Researcher: The target is bacterial ribonuclease H: MNEWTLYIDGSVDTKSKTGFGAYLLIDASAPTADYQNGIEVKQFDFTSSTKLELQNLLWALSQIRASGCSLTVYTDSQNLVQLPARRSALEENKFKSKKGSLLRNHELYREFFKGMDRFDCQLVMVKGHKRNSEKDTNDKIFTFVDRAARKALRAHQSERI

The starting minibinder is: MPPPPESLAERVAREQKARLLAGARRHAGDPELARRYLDAADRVDEILEFLEVGPDSPEESRQFAARFRSIVDELEAGQ

Computed backbone of the complex, before any changes:
């Protein structure tokens, strides 16, 4: 069974509604030291911080061609980590709010669950604000992915002045 | 049949959204700042919409309540 680790993070300018998602996919069965070179970044338009979290994950999953693999996803998104537990309620309510209208991100929620069905997937919360002496390898890798997303957004903002 | 009781997260969301909308009104003369308040209020709504459907645990409720408070704190710390 192939084992993969995925790190995701994003950054959004709420004024322009432009965001950048970043991910790093690592083959857990083949060690590497050059993980910074593998970070991928993509621009997402007309988005929000909540919407981007879903869009970025789905984009990263679309880049994995293997099926039946074990996938561990590191994210600082509380929504993503808690979304699997809400599946039954969402499906029973046909992705509608208490007011009877479709939830604003209902299409992305459906695609998220399709992604969870395609992979043996576990989402793991990354805790922030650790001292450098307390950071493990996952924390260091996540920091690089976070920086890549923020750097891309800042570069975009500078170009549009 | 009585409606289910409002969770801590739902109460805090309602309170923080009201503060954000009031902030937007107070800053009506500064359209950029007013818009940031309105954007934060919409972010609170989006998260609350996520919470409407699914498990209702006290631990999750405390986590989301803290998140709603931090949205306001972050906005106002940037002033």
């Amino acid at each position: 069974m192939n084992e993969w680790t995925l790190y995701i993070d994003g950054s959004v300018d709420t004024k322009s509604k432009t965001g950048f998602g970043a991910y790093l996919l690592i083959d857990a069965s083949a060690p590497t030291a050059d993980y910074q070179n593998g970070i991928e970044v993509k621009q997402f338009d007309f988005t929000s911080s909540t919407k981007l979290e879903l869009q970025n994950l789905l984009w990263a999953l679309s880049q994995i061609r293997a099926s039946g693999c074990s996938l561990t996803v590191y994210t600082d998104s509380q929504n993503l980590v808690q979304l699997p537990a809400r599946r039954s309620a969402l499906e029973e309510n046909k992705f509608k709010s208490k007011k009877g209208s479709l939830l604003r991100n209902h299409e992305l929620y459906r695609e998220f669950f399709k992604g969870m069905d395609r992979f043996d997937c576990q989402l793991v919360m990354v805790k922030g604000h650790k001292r450098n002496s307390e950071k493990d390898t996952n924390d260091k890798i996540f920091t690089f992915v976070d920086r890549a997303a923020r750097k891309a957004l800042r570069a975009h903002q500078s170009e549009r002045i | 049949m009585p409606p289910p009781p409002e969770s801590l997260a739902e109460r805090v969301a309602r309170e923080q959204k009201a503060r954000l909308l009031a902030g937007a009104r107070r800053h009506a003369g500064d359209p950029e700042l007013a818009r940031r308040y309105l954007d934060a209020a919409d972010r609170v709504d989006e998260i609350l919409e996520f919470l409407e459907v699914g498990p209702d645990s006290p631990e999750e409720s405390r986590q989301f309540a803290a998140r709603f408070r931090s949205i306001v704190d972050e906005l106002e710390a940037g002033q």

Modeller: Every structure and effect here comes from comparing computed predictions, not from measurement.

Researcher: Binder F64, in helix 3, rests against target Q78 and Q82. Any binding penalty from F64->K?

Modeller: Yes, a predicted penalty. The mutant cannot be placed reliably on the target. A flexible, charged lysine is probably a poor substitute for a flat ring lying against the glutamines.

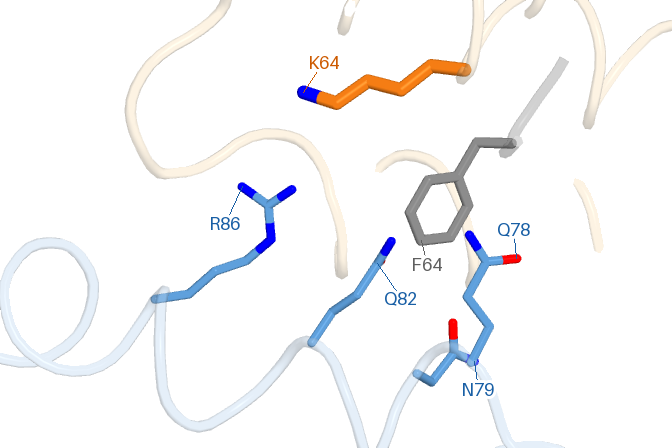
F64->K is shown with target Q78, N79, Q82 and R86, with the old side chain gray, the new one orange and target residues blue. Here and below, any dashes link polar atoms that lie close in one sampled model; a bond that most other predictions lack is treated as absent in the text.

Researcher: Binder G54, in the loop after helix 2, grazes target R86 and A89. Identify the impact of G54->N on binding strength.

Modeller: Predicted binding strength decreases. The asparagine hydrogen-bonds to target N79, but the binder shifts, losing links to target K15, S49 and N105 and bringing its own R14 near the like-charged target K99. The new bond apparently does not repay that rearrangement.

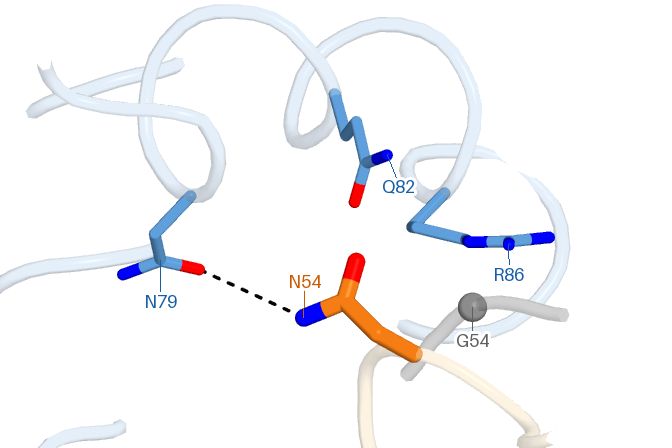
G54->N is shown with target N79, Q82 and R86, the parent laid onto the new pose.

Researcher: At the same glycine, true or false: G54->E strengthens binding.

Modeller: False; modelled binding gets weaker. The glutamate touches target K98 and forms no salt bridge with R86. Binder E49, F50 and P55 lose contact with target L103, Q82 and A85 respectively, so the longer side chain may disturb its neighbours.

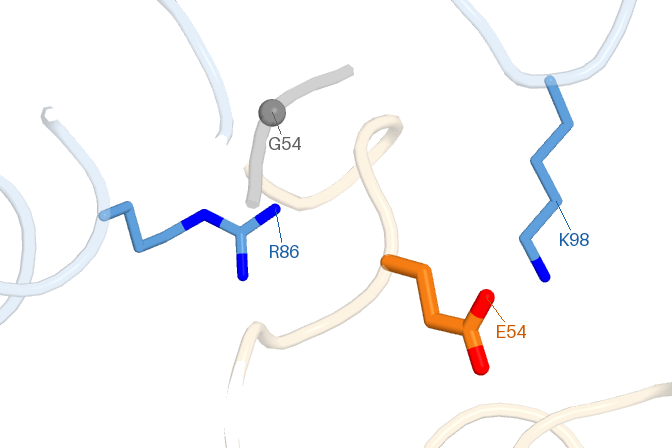
G54->E is shown with target R86 and K98, the parent laid onto the new pose.

Researcher: Binder E49, in helix 2, lies against target L103 and holds target R104 by a salt bridge and a hydrogen bond to its backbone. Will E49->S let the binder engage more strongly?

Modeller: No, far less strongly in the prediction, and no dependable pose emerges. Serine likely lacks both the reach and the negative charge needed to hold R104.

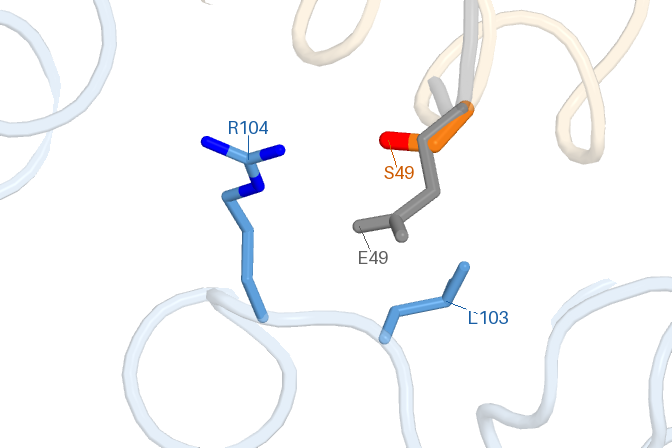
E49->S is shown with target L103 and R104, the mutant laid onto the parent's pose.

Researcher: Binder E10, in helix 1, forms a salt bridge with target K98. If we introduce E10->A, should we expect improvement?

Modeller: No, expect a decline. Alanine makes no lasting contact with the target, and the lost charge pair is the simplest explanation.

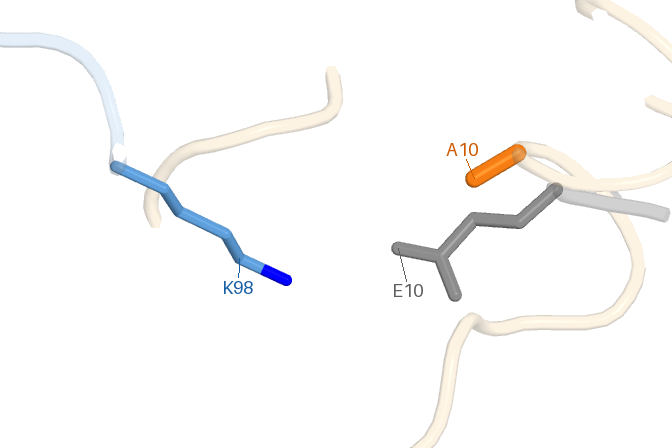
E10->A is shown with target K98.

Researcher: In helix 2, binder F50 nestles among target N79, Q82, L83, R86 and Y109, while binder E52 touches target K98 and hydrogen-bonds to its backbone. Any binding penalty from F50->K/E52->Q?

Modeller: Yes, a large predicted penalty, with the placement left uncertain. Lysine brings positive charge into a partly hydrophobic site beside R86, and glutamine removes negative charge beside K98. Either could hurt, and this mutant cannot separate them.

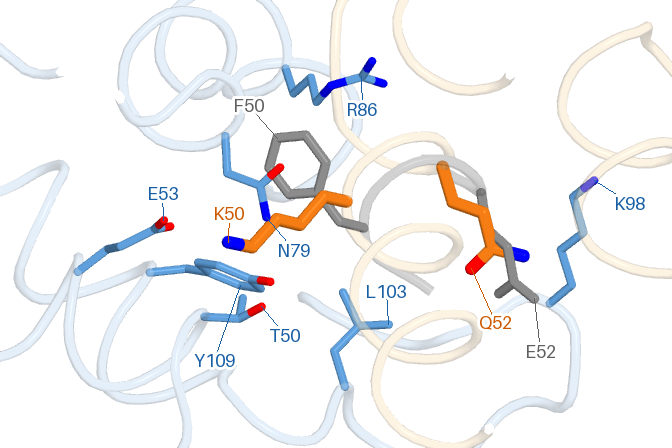
F50->K/E52->Q is shown with target T50, E53, N79, R86, K98, L103 and Y109, the mutant laid onto the parent's pose.

Researcher: Binder E32, in helix 2, pairs with target K15, and binder E49 holds target L103 and R104. Identify the impact of E32->L/E49->V.

Modeller: Predicted binding strength falls sharply, and the complex has no trustworthy arrangement. Both replacements remove an acid facing a basic residue. The earlier serine mutant suggests that losing E49 could suffice, but the share due to E32->L is unknown.

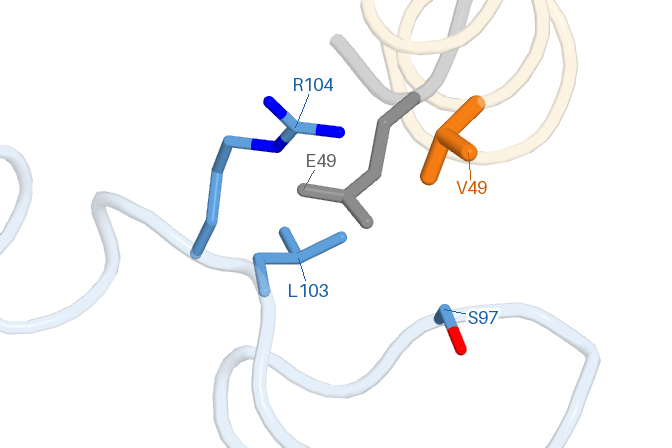
E49->V is shown with target S97, L103 and R104, the mutant laid onto the parent's pose.

Researcher: Binder E60, in helix 3, touches target Q82 and makes a salt bridge with target R86. True or false: E60->V strengthens binding.

Modeller: True, predicted binding improves, and this mutant becomes the parent sequence. Valine only brushes Q82 and R86, while binder R67 gains contact with target Q78. The contacts do not really explain the gain, though they suggest this salt bridge is dispensable.

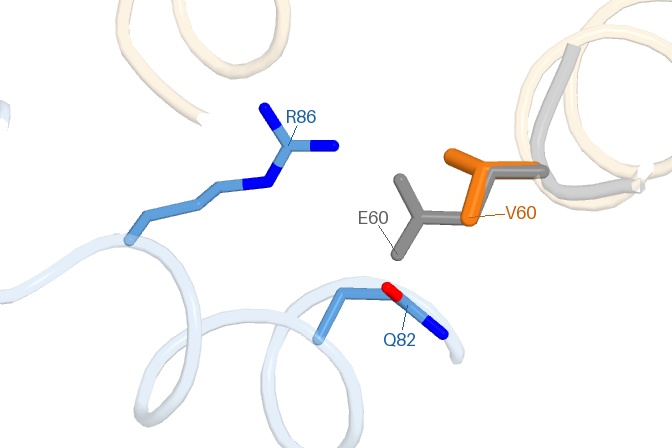
E60->V is shown with target Q82 and R86.

Researcher: Binder F64 lies against target Q78 and Q82. Will F64->Y let the binder engage more strongly?

Modeller: Yes, more strongly, as modelled, so Y64 joins V60 in the parent sequence. Tyrosine keeps those contacts and adds hydrogen bonds to the backbone of target Q78 and N79 and to the N79 side chain. Binder V60 also settles against Q82. A ring with a polar tip seems to suit this amide-rich patch, supplying the flat surface that lysine lacks.

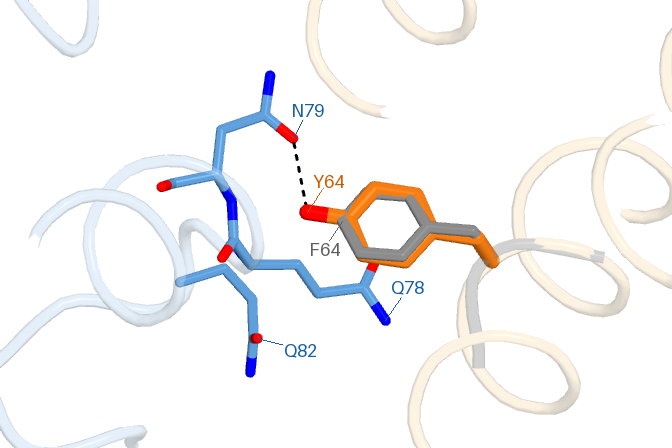
F64->Y is shown with target Q78, N79 and Q82.

Researcher: Binder E32 pairs with target K15. Binder E46, also in helix 2, hydrogen-bonds to target S48 and N105 and touches target T50 and R104. If we introduce E32->D/E46->Q, should we expect improvement?

Modeller: No, expect no meaningful change, so the parent sequence stays. The shorter aspartate hardly reaches K15, which now has the like-charged binder R35 close by. The glutamine hydrogen-bonds to target S48 and T50 and still touches R104, while binder D39 gains a hydrogen bond to target T14. Gains and losses may cancel.

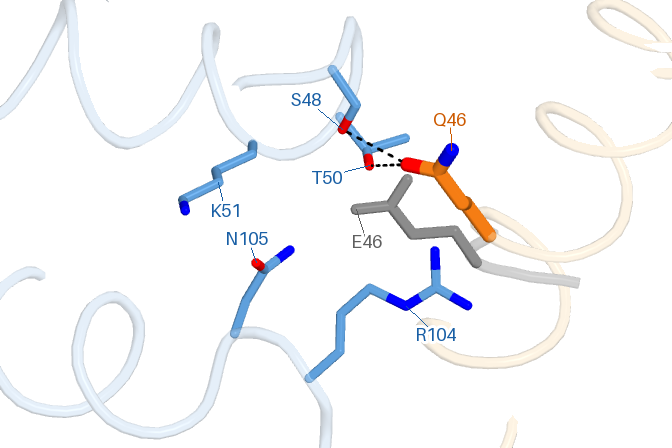
E46->Q is shown with target S48, T50, K51, R104 and N105.

Researcher: Binder F50 sits among target N79, Q82, L83, R86 and Y109, and binder G54 skims target R86 and A89. Any binding penalty from F50->V/G54->T?

Modeller: None; it's a predicted bonus, and both replacements enter the parent sequence. Valine keeps only the Y109 contact. Threonine hydrogen-bonds to R86 through backbone and side chain, and fits against R86, A89 and L90. Binder D45 gains a salt bridge to target R104, and binder E49 and V53 reach target S97, though some hydrogen bonds elsewhere disappear.

Threonine offers a methyl group beside its hydroxyl, which may suit this partly nonpolar spot better than asparagine or glutamate. The smaller valine may also make room for it, so neither replacement can take the credit alone.

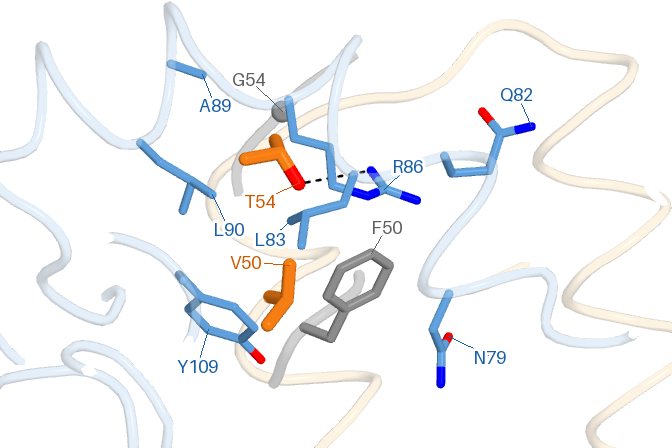
F50->V/G54->T is shown with target N79, Q82, L83, R86, A89, L90 and Y109.

Researcher: Binder D39, in helix 2, makes only glancing contact with target T14, and binder Q63, in helix 3, hydrogen-bonds to target Q78. Identify the impact of D39->W/Q63->R.

Modeller: Predicted binding strength drops steeply, and the binder's position is unresolved. Both new side chains are bulkier, and together they make the binder more positive against a basic surface. This pair alone cannot show which matters.

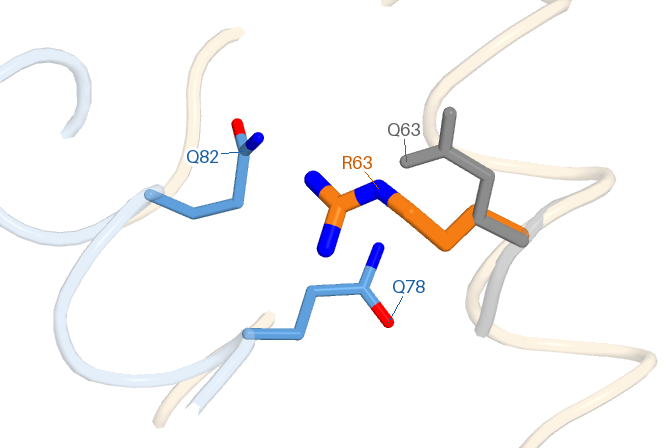
Q63->R from the double mutant is shown with target Q78 and Q82, laid onto the parent's pose.

Researcher: Take just the glutamine that bonds to target Q78. True or false: Q63->R alone strengthens binding.

Modeller: False; modelled binding gets much weaker. Arginine loses the hydrogen bond and scarcely meets Q78 or Q82. The binder shifts, gaining salt bridges to target K17 and K98 but losing the links from its D45 to target R104 and its E46 to target N105. The shorter, neutral amide probably fits better, and this replacement could account for the double mutant's decline.

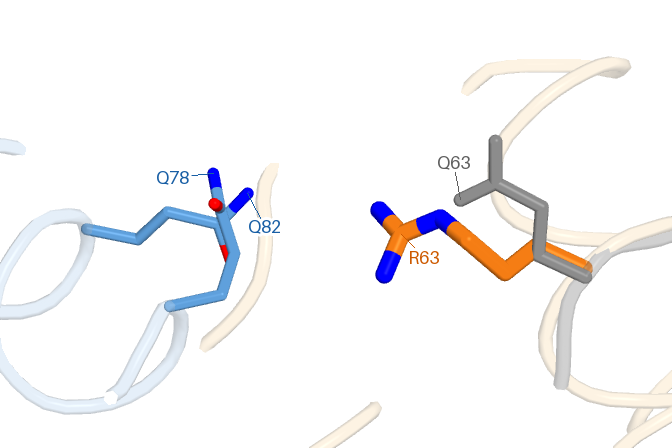
Q63->R is shown with target Q78 and Q82, the parent laid onto the new pose.

Researcher: Binder M1, at the N-terminus, has no regular target contact, and binder D39 just grazes target T14. Will M1->P/D39->W let the binder engage more strongly?

Modeller: No, it is predicted to engage far less strongly. Proline stays off the target, while tryptophan leans on target K17. Binder R35 and E49 lose contact with target K15 and S97, and binder Y64 loses its bond to the target Q78 backbone. Trading a small acid for a bulky ring near lysines is the likelier cause, although the tryptophan is never tried alone.

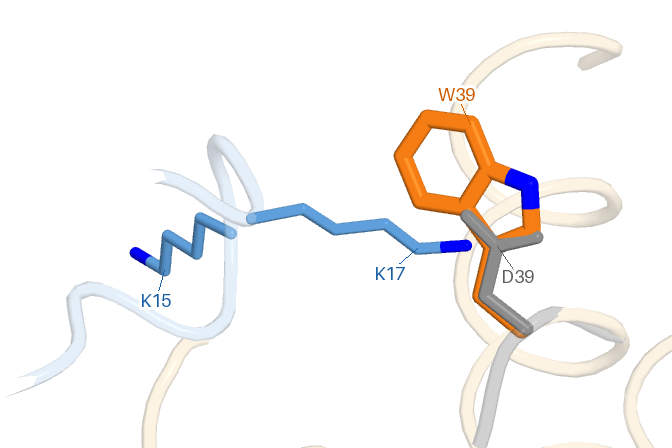
D39->W is shown with target K15 and K17, the parent laid onto the new pose.

Researcher: Binder R36, in helix 2, has no persistent contact with the target. If we introduce R36->L, should we expect improvement?

Modeller: No, expect a large decline. Leucine touches target K15, but binder R35 loses that contact, and the links from binder D45 to target R104 and binder E49 to target S97 also go. The leucine may draw the helix out of its preferred seating, though the contacts hardly explain so large an effect.

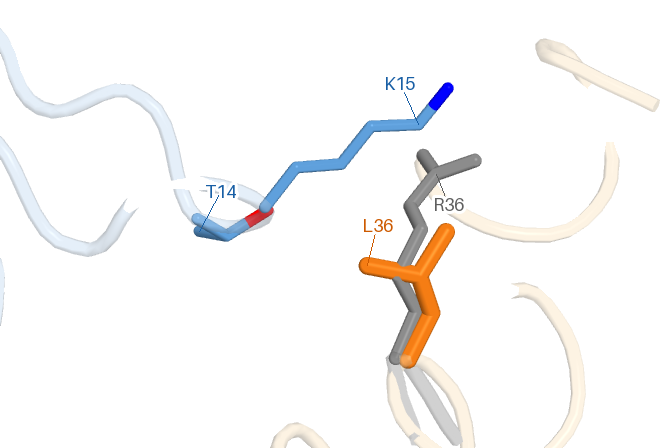
R36->L is shown with target T14 and K15, the parent laid onto the new pose.

Researcher: Binder V53, at the end of helix 2, rests against target S97 and K98. Any binding penalty from V53->L?

Modeller: Yes, a heavy one in the prediction. Leucine instead meets target L90 and Y109, and its backbone hydrogen-bonds to target R86. The pose shifts, and binder D45 and E46 lose their hold on target R104. The longer side chain plausibly reaches hydrophobic partners at the expense of the rest of the helix.

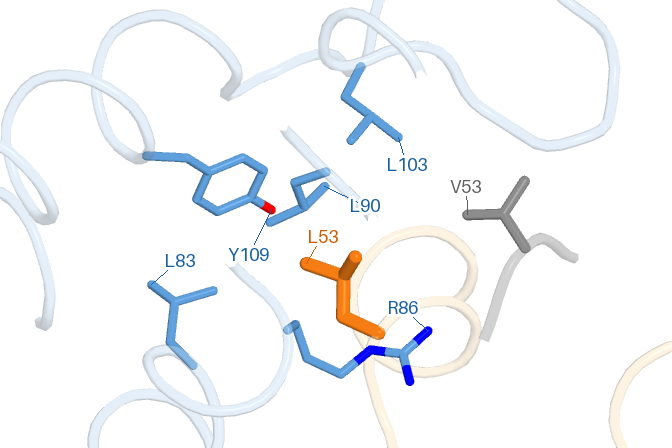
V53->L is shown with target L83, R86, L90, L103 and Y109, the parent laid onto the new pose.

Researcher: Binder Y64 lies against target Q78 and Q82 and hydrogen-bonds to N79 and the Q78 backbone. Identify the impact of Y64->T.

Modeller: Computed binding strength decreases greatly. Threonine makes no sustained target contact, the binder shifts, and its V50 loses target Y109. A hydroxyl seems of little use here without the ring that carries it to the target and provides the packing.

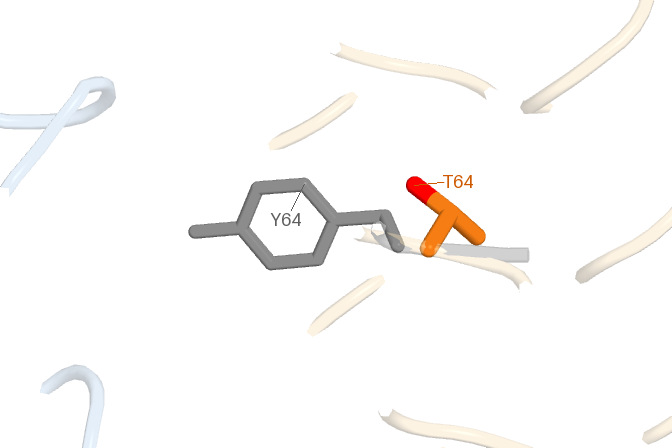
Y64->T is shown with the parent laid onto the new pose and no target residue near enough to be drawn.

Researcher: Which design is best overall?

Modeller: The one carrying F50->V/G54->T/E60->V/F64->Y, which has a confidently modelled interface and is predicted to bind far better than the start: MPPPPESLAERVAREQKARLLAGARRHAGDPELARRYLDAADRVDEILEVLEVTPDSPEVSRQYAARFRSIVDELEAGQ

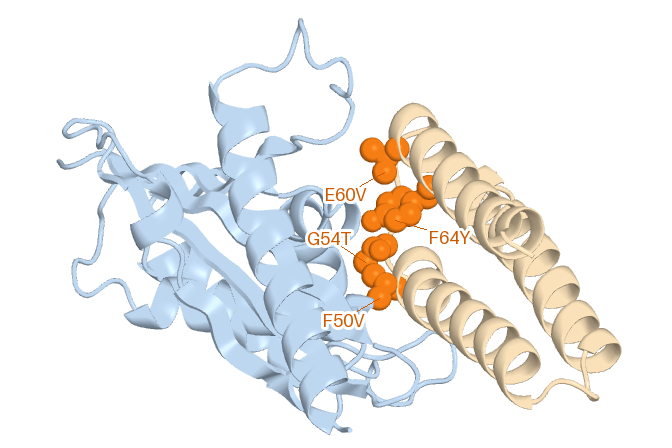
The whole final complex is shown with the target pale blue, the binder pale orange and side chains that differ from the start as orange spheres.

Researcher: What does this target want from a binder?

Modeller: The predictions favor acids around target R104. Binder E49 has the strongest support, and binder D42 and D45 also form salt bridges there, with E46 reaching target N105. At target Q78, N79 and Q82, they favor an aromatic ring at binder position 64, preferably tyrosine, with glutamine at 63 and valine over glutamate at 60.

Between these patches, they favor compact, branched side chains: binder V50 against target Y109, V53 against target S97 and K98, and T54 against target R86, A89 and L90. V50 and T54 are supported only as a pair. Binder E10 is worth keeping too, although its salt bridge to target K98 is absent from the final model.

They disfavor positive charge at binder 63 or 64, short neutral residues at 49 or 64, asparagine or glutamate at 54 alongside F50, and leucine at 36 or 53. Lysine at 50 and tryptophan at 39 are suspect, but appear only in double mutants. On this target, a new contact seems to help little if it unseats the existing ones.